Side-chain swaps in a nanobody against a lysozyme inhibitor

A protein surface that mixes valine, proline and leucine with charged and polar groups poses a chemical problem: a binder gains by covering the hydrocarbon, but pays for any polar group it buries without a partner. Here that surface belonged to an inhibitor of g-type lysozyme from Avibacterium, possibly just one domain of it, and the binder was a 119-residue nanobody. Every structure and binding verdict below came from computation rather than experiment.

Target sequence: MKRLMLPLLGLGALFTLAGCAESSSKTENVPQVVIENQGFIQHYKGKIVGYDFKSYHFKANAGQVVTLTLKTTGDAEAFLFDREGYIYGEPYVLPLSGDHEVRVAQPRNSARKGKSASYELEIKVE

Starting nanobody: EVQLVESGGGVVQPGGSLRLSCAASGSISNIIAMAWYRQAPGKQRELVALINSGGGIYSADSVKGRFTISRVNAKDTVYLQMNSLRPEDTALYYCYMARLSDGLFSTYWGQGTLVTVSS

Here is the predicted structure of the unmutated complex.
């Protein structure tokens, strides 16, 4: 009998949404605005429950600086996925050009308890 | 190994100006960013200003309009012009350069130059 339940979450990270995944089905996000060698600010609002997460993609060049700001009603955290040394709240110098992914998710303990969180995310690139 | 050497630190009164400079002791190919960080006593190190190879500039909100980062074309030299200095700007200022070559990202740090703003 399938545990049906955690269908969407790969925890710890995530689920098979790598491919097209279910994270793709969370397409409520506004398409990223790509500005060649110029900064931009994008704003998002969202809600996550349990092990769910939201992904936000943007294009930027190596050497640009990213700052994430997250306001949340719960335990949501925002981070640059697959970026070594990222620390929330600190400006981060991008190590490569191309596509970059911001994820908003809950810590493991909060996710396991089925908590929900609403948030506002700002992605600032300079 | 290439080392970054800062200069221009010192003691200055509030409202004064200083210009920091940083040069690499050798050649660094494929520099994609040059920056200044600072660390005040009891605080975490923070990025103050950055200029990238594409011409983009970052400045921390706390220094916008007062500090200007610049670089010398074709040289591994970066400057920080600091105007309207405040006591809160007192810190050890570190030069930073980032290199990207063949997919490998490398960073270089200076030893720091002290800036003290006091009456």
């Amino acid at each position: 009998m399938k545990r049906l339940m955690l269908p969407l979450l790969g925890l710890g990270a995530l689920f098979t949404l790598a491919g097209c995944a279910e994270s793709s089905s969370k397409t409520e996000n506004v398409p990223q605005v790509v500005i060649e060698n110029q900064g931009f600010i994008q704003h998002y609002k969202g809600k996550i429950v349990g092990y769910d997460f939201k992904s936000y993609h943007f294009k930027a060049n190596a050497g640009q600086v990213v700052t994430l700001t997250l306001k949340t009603t719960g335990d949501a955290e925002a981070f640059l996925f697959d970026r070594e040394g990222y620390i929330y709240g600190e400006p981060y110098v991008l190590p490569l050009s191309g596509d970059h992914e911001v994820r908003v998710a809950q810590p493991r303990n909060s996710a396991r308890k089925g908590k929900s969180a609403s948030y506002e995310l700002e992605i600032k690139v300079e | 190994e290439v080392q970054l050497v800062e200069s221009g630190g010192g003691v200055v009164q509030p409202g004064g100006s200083l210009r920091l400079s940083c040069a690499a002791s050798g050649s660094i190919s494929n520099i994609i960013a040059m920056a200044w960080y600072r660390q005040a006593p009891g605080k975490q190190r923070e990025l103050v200003a950055l200029i990238n190879s594409g011409g983009g500039i970052y400045s921390a909100d706390s220094v916008k309009g007062r500090f200007t980062i610049s670089r010398v074309n074709a040289k591994d030299t970066v400057y920080l012009q600091m105007n309207s200095l405040r006591p809160e700007d007192t810190a050890l200022y570190y030069c930073y350069m980032a290199r990207l070559s063949d997919g490998l990202f490398s960073t270089y740090w200076g030893q720091g130059t002290l800036v003290t703003v006091s009456s």

Numbering runs sequentially along each chain, not by an antibody scheme. Swaps always refer to the binder, whose three variable loops are CDR1, CDR2 and CDR3. Each mutant was built on and compared with the working design, the best so far.

The first mutant, L50T+Y58H, changed CDR2, where Leu50 lay against target Val65 and Val93, and Tyr58 against target Val65, Pro91 and Glu126. With these swaps in place, the binder was predicted to underperform the working design badly and was set aside. No reliable pose emerged. Both replacements were smaller and more polar, and probably covered the valines less well.

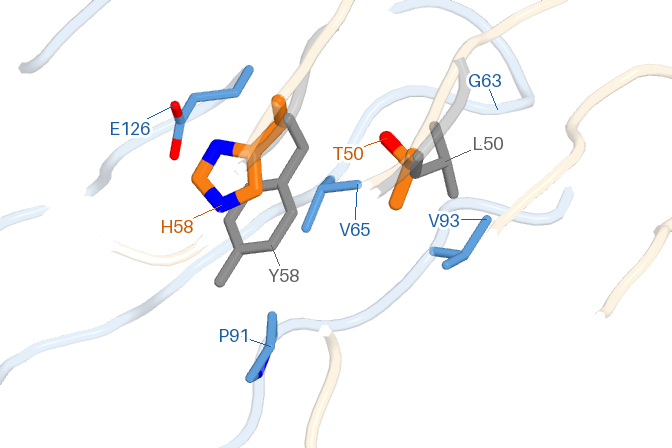
L50T+Y58H is overlaid on the earlier pose, with old side chains gray, new ones orange, and target residues, including Val65, Pro91 and Val93, blue. Throughout, dashed lines are the polar contacts of just the one model drawn; the discussion ignores those that don't recur across predictions.

I57K+L100E replaced CDR2's Ile57, which had no stable contact, and CDR3's Leu100, which grazed target Ala62, Pro95 and Leu96. Engineered into the working design, the pair roughly preserved predicted binding and was not kept. In a shifted pose, Lys57 brushed target Glu126 and Glu100 held no lasting contact. Both positions seemed peripheral enough to tolerate charge.

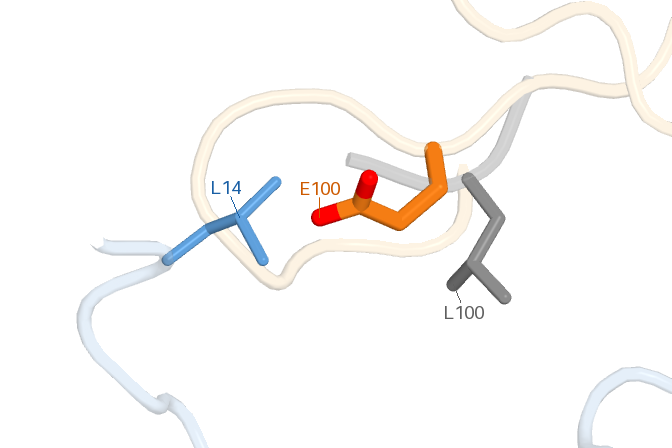
L100E is shown with target Leu14, the old binder overlaid on the new pose.

A98L+L100A altered CDR3 at Ala98, which had no lasting contact, and at the lightly engaged Leu100. Given these swaps, the model expected improved binding, and this became the working design. The pose shifted: Leu98 settled against target Pro95, Ala100 had no stable contact, and binder Phe105 gained target Leu96. Hydrocarbon had apparently moved to where it could be buried, though neither swap was tested alone.

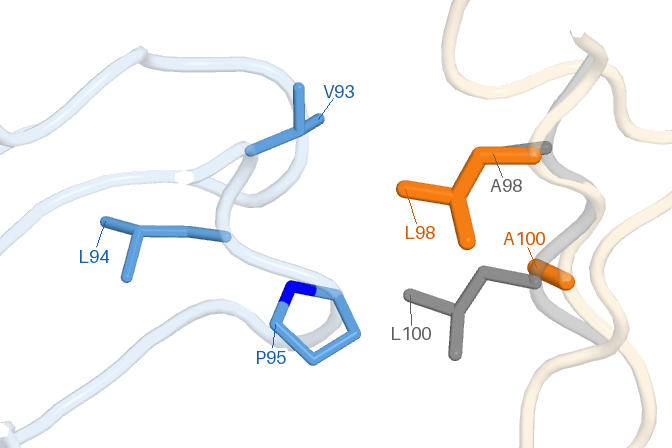
A98L+L100A is shown near target Val93, Leu94 and Pro95, the old binder overlaid on the new pose.

A33P+G54T changed CDR1's Ala33, which skimmed target Gly63, and CDR2's Gly54, which skimmed target Asn37. In this model, the pair appeared to leave the binder far worse at binding, and it was dropped. The complex could not be placed with confidence. Proline restricts the backbone and threonine lacks glycine's freedom, so either might have distorted its loop.

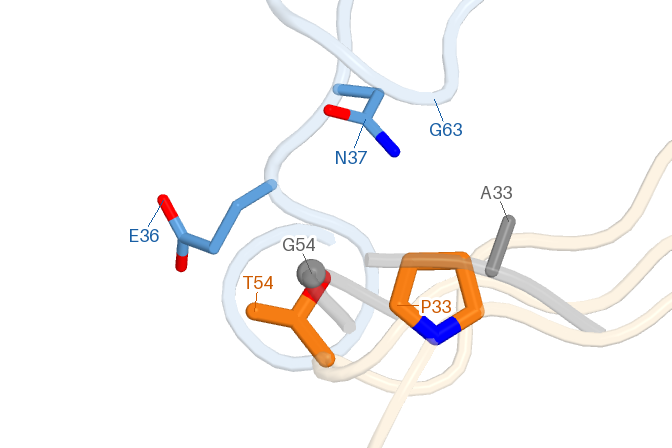
A33P+G54T is overlaid on the earlier pose beside target Glu36, Asn37 and Gly63.

N52D+Y58V paired another Tyr58 swap with one at CDR2's Asn52, which rested on target Gly63 and hydrogen-bonded to its backbone and to target Asn37. So changed, the binder fell far short of the working design in the prediction, with no dependable pose. Aspartate cannot donate hydrogen bonds as asparagine does, and valine lacks tyrosine's reach; either loss could have mattered.

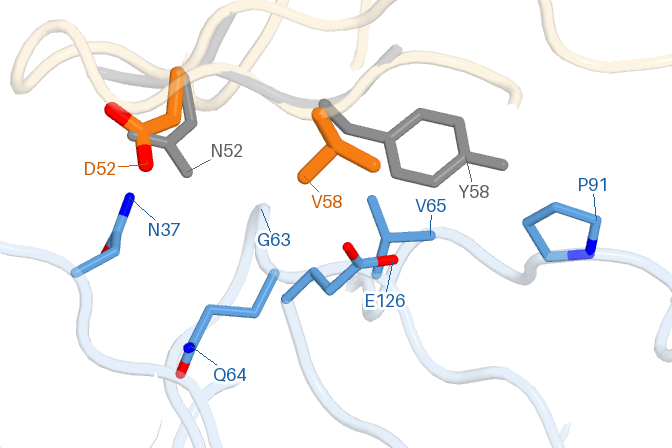
N52D+Y58V is overlaid on the earlier pose near target Asn37, Gly63, Val65 and Pro91.

L50K+F105T replaced Leu50, on the target's valines, and CDR3's Phe105, on target Pro95 and Leu96. Introducing them greatly loosened predicted binding, so the working design stood. The pose was uncertain, but lysine would have brought charge to one nonpolar patch while threonine uncovered much of the other.

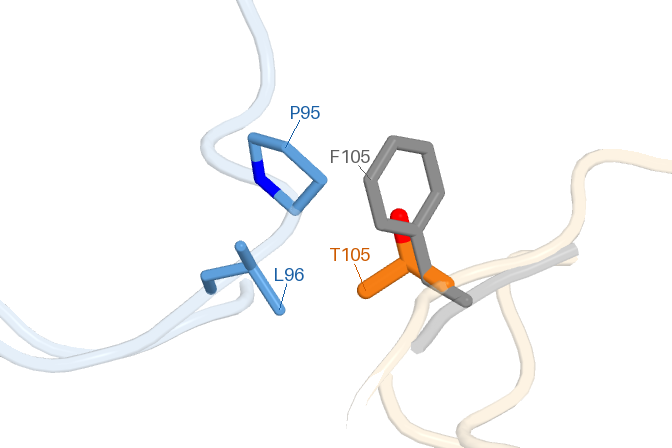
F105T is overlaid on the earlier pose beside target Pro95 and Leu96.

Y58L+F105V exchanged two aromatics, one over target Val65, Pro91 and Glu126 and the other over Pro95 and Leu96, for aliphatic residues. The model expected sharply diminished binding, and the mutant was discarded. It yielded no trustworthy pose. Hydrophobicity alone seemed insufficient at one or both positions, perhaps because a flat ring lies particularly well against proline.

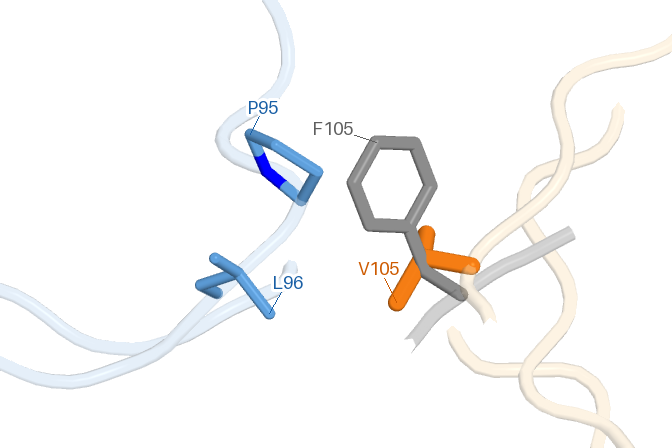
F105V is shown with target Pro95 and Leu96.

L98F+G103S changed Leu98, which rested on target Pro95, and CDR3's Gly103, which grazed target Leu96. In the model, the pair left the binder much worse at binding, and it was not kept. No convincing pose formed. Phenylalanine may have crowded the proline, although this mutant could not separate the two swaps.

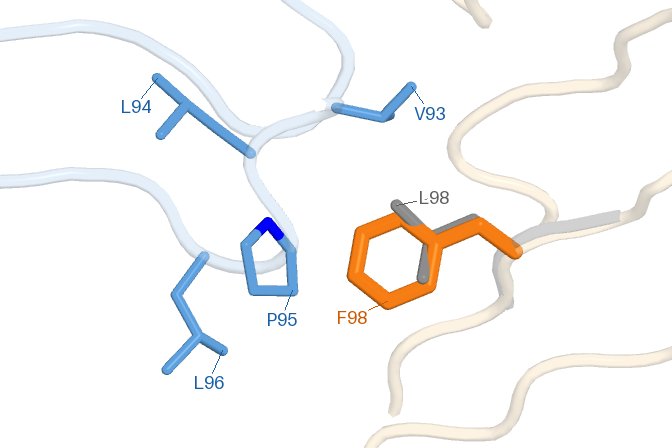
L98F is overlaid on the earlier pose beside target Val93, Leu94, Pro95 and Leu96.

G103S+L104D combined the same Gly103 swap with one at neighboring Leu104, which had no stable contact. With both in place, the binder was predicted to outperform the working design and succeeded it. The pose shifted, and Ser103 and Asp104 each only brushed target Leu96, too little to explain the gain. Serine was evidently acceptable here, pointing suspicion for the previous result toward L98F.

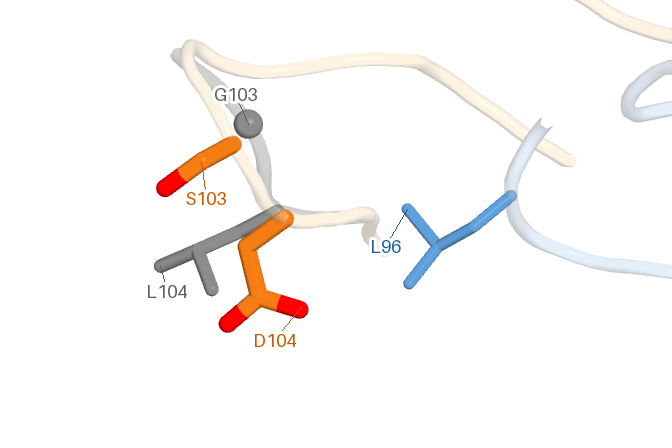
G103S+L104D is shown with target Leu96.

L98F+S103F put phenylalanines where Leu98 met target Pro95 and Ser103 skimmed target Leu96. Engineered into the new working design, they severely weakened predicted binding and were dropped. Without a reliable pose the cause remained uncertain, but excess bulk at either position was plausible.

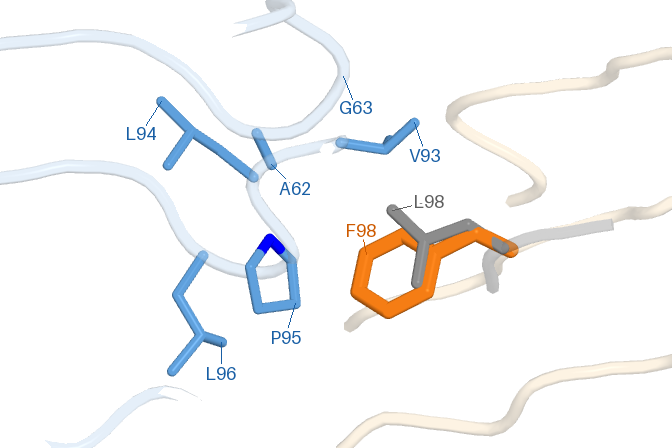
L98F is overlaid on the earlier pose near target Ala62, Val93, Pro95 and Leu96.

I32V+Y58R shortened CDR1's Ile32, which lay against target Ala62, and replaced Tyr58 over target Val65, Pro91 and Glu126. Given this pair, the model expected greatly diminished binding, leaving the working design unchanged. The pose was unresolved. Arginine might have paired with Glu126, but was probably a poor substitute for the ring over valine and proline.

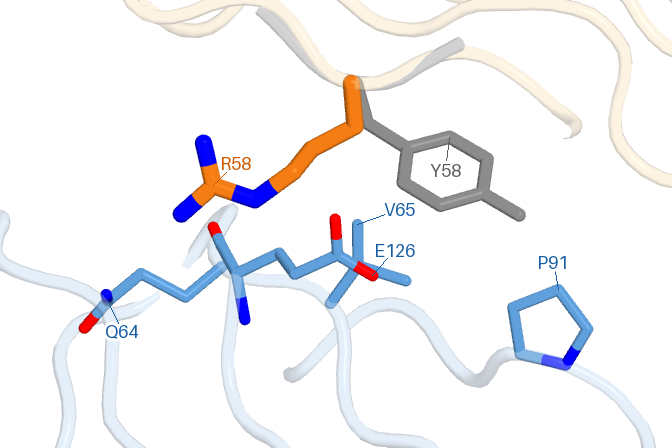
Y58R is overlaid on the earlier pose near target Val65, Pro91 and Glu126.

Y58W+L98F enlarged both Tyr58, beside target Val65 and Pro91, and Leu98, beside target Pro95. The modelled binder appeared far worse at binding and was set aside. It had no credible pose. Because L98F had already accompanied two large losses, this said little about tryptophan itself.

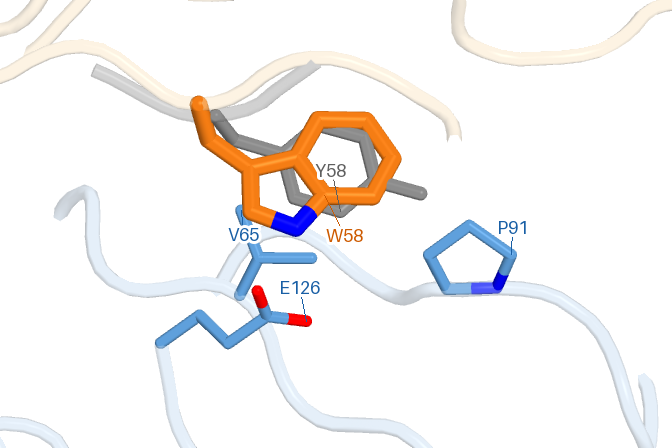
Y58W is overlaid on the earlier pose near target Val65, Pro91 and Glu126.

Y58K+S103L again replaced Tyr58, along with Ser103 at the edge of target Leu96. Carrying these swaps, the binder was predicted to trail the working design by a wide margin. No firm pose was found. As with arginine, offering Glu126 a positive charge apparently did not compensate for the lost ring, though Leu103 could also have interfered.

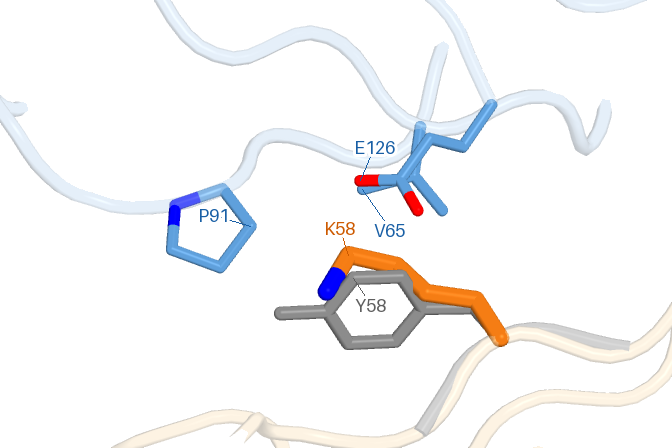
Y58K is overlaid on the earlier pose near target Val65, Pro91 and Glu126.

A33Q+D104P changed two residues making only glancing contact, Ala33 with target Gly63 and Asp104 with target Leu96. Together they greatly loosened computed binding and were discarded. The binder could not be reliably positioned. Position 33 may have had room for little beyond alanine, or proline may have bent CDR3 unfavorably.

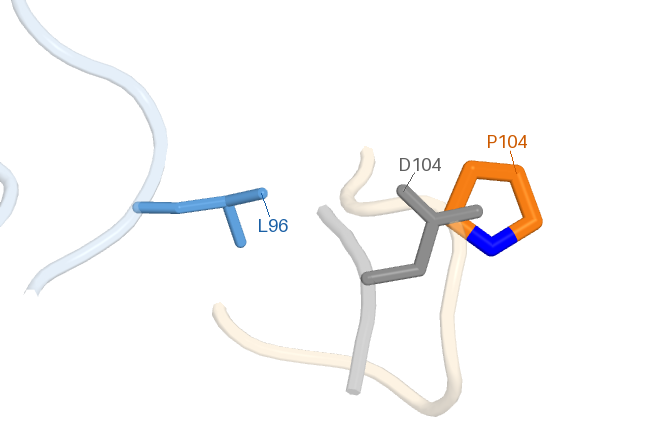
D104P is overlaid on the earlier pose beside target Leu96.

S103D+F105R placed charges where Ser103 grazed target Leu96 and Phe105 covered target Pro95 and Leu96. The model expected much poorer binding, so the working design stayed. No dependable pose resulted. Neither target side chain could satisfy a charge, and losing the phenyl ring was again a likely cost.

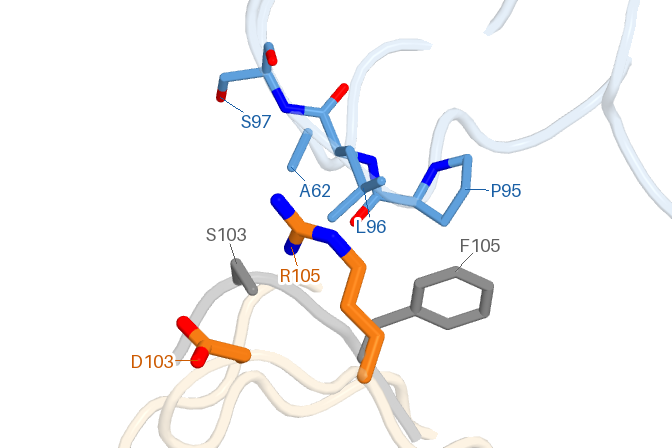
S103D+F105R is overlaid on the earlier pose near target Ala62, Pro95, Leu96 and Ser97.

I32F+G54L enlarged Ile32, against target Ala62, and Gly54, which by then had no stable contact. In this model, the pair left the binder far worse at binding, and it was not kept. In a shifted pose, Phe32 still met Ala62 and Leu54 rested on target Asn61. Those contacts did not explain the loss, though giving up glycine may have strained CDR2.

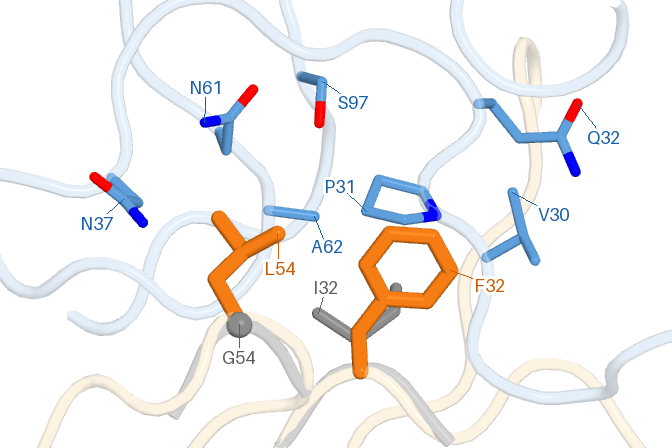
I32F+G54L is shown near target Asn37, Asn61 and Ala62, the old binder overlaid on the new pose.

L50Y+N52T replaced Leu50, on target Val65 and Val93, and Asn52, which lay against target Gly63 and hydrogen-bonded to its backbone. With these swaps, the binder was predicted to underperform the working design heavily and was dropped. Its pose was unreliable. Tyrosine may have overfilled leucine's space, and threonine may have been too short for the hydrogen bond.

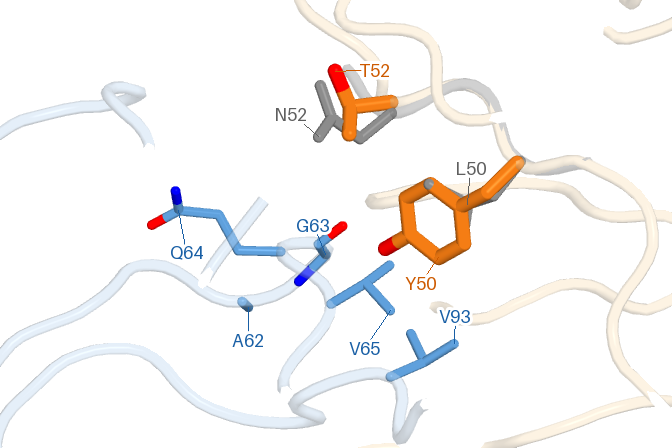
L50Y+N52T is overlaid on the earlier pose near target Gly63, Val65 and Val93.

I31L+I32E changed CDR1 at Ile31, which had no lasting contact, and Ile32, against target Ala62. Engineered into the working design, the pair tightened predicted binding and was carried forward. The pose shifted, and Glu32 kept the Ala62 contact while forming a salt bridge with target Arg3; Leu31 remained unengaged. That charge pair, unavailable to valine or phenylalanine, was the likeliest explanation, though it was not isolated.

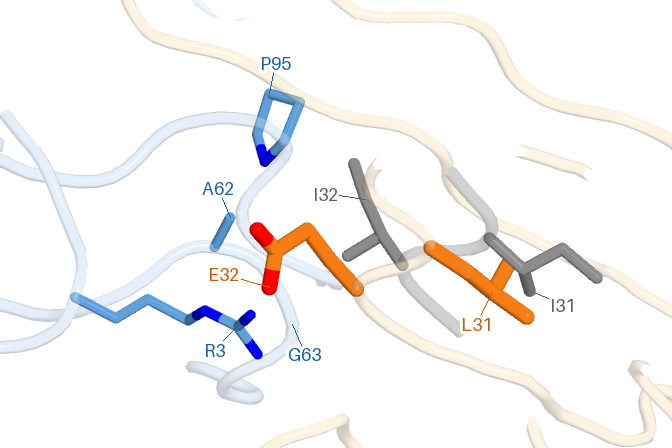
I31L+I32E is shown with target Arg3, Ala62, Gly63 and Pro95.

This mutant was the best overall. It carried I31L+I32E+A98L+L100A+G103S+L104D and was predicted to bind far better than the starting nanobody, with a confidently modelled interface.

Final nanobody: EVQLVESGGGVVQPGGSLRLSCAASGSISNLEAMAWYRQAPGKQRELVALINSGGGIYSADSVKGRFTISRVNAKDTVYLQMNSLRPEDTALYYCYMLRASDSDFSTYWGQGTLVTVSS

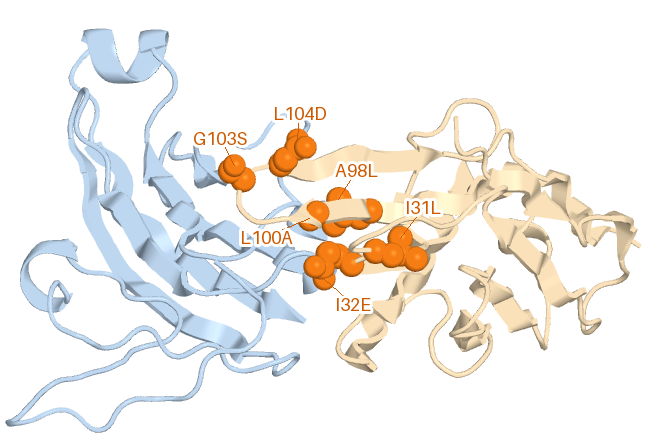
The final complex is shown with the target pale blue, the binder pale orange, and side chains differing from the start as orange spheres.

Taken together, the predictions favored close-fitting cover for two nonpolar patches. Binder Leu50, Tyr58 and the untested framework residue Leu47 covered the target's Val65, Pro91 and Val93, while binder Leu98 and Phe105 covered its Ala62, Pro95 and Leu96. Leucine was preferred at 50 and 98, tyrosine at 58 and phenylalanine at 105. Polar groups were favored where they had partners: binder Asn52 with the backbone of target Gly63, the backbone of binder Gly54 with target Asn37, and binder Glu32 with target Arg3, although that arginine lay near a possibly mobile chain end.

The predictions argued against charge over either patch, loss of the aromatic rings, phenylalanine at 98, and larger residues at 33, 54 or the serine at 103, whereas 57, 100 and 104 accepted charge. Since every mutant carried two swaps, these preferences remained inferences, firmest where different pairings agreed.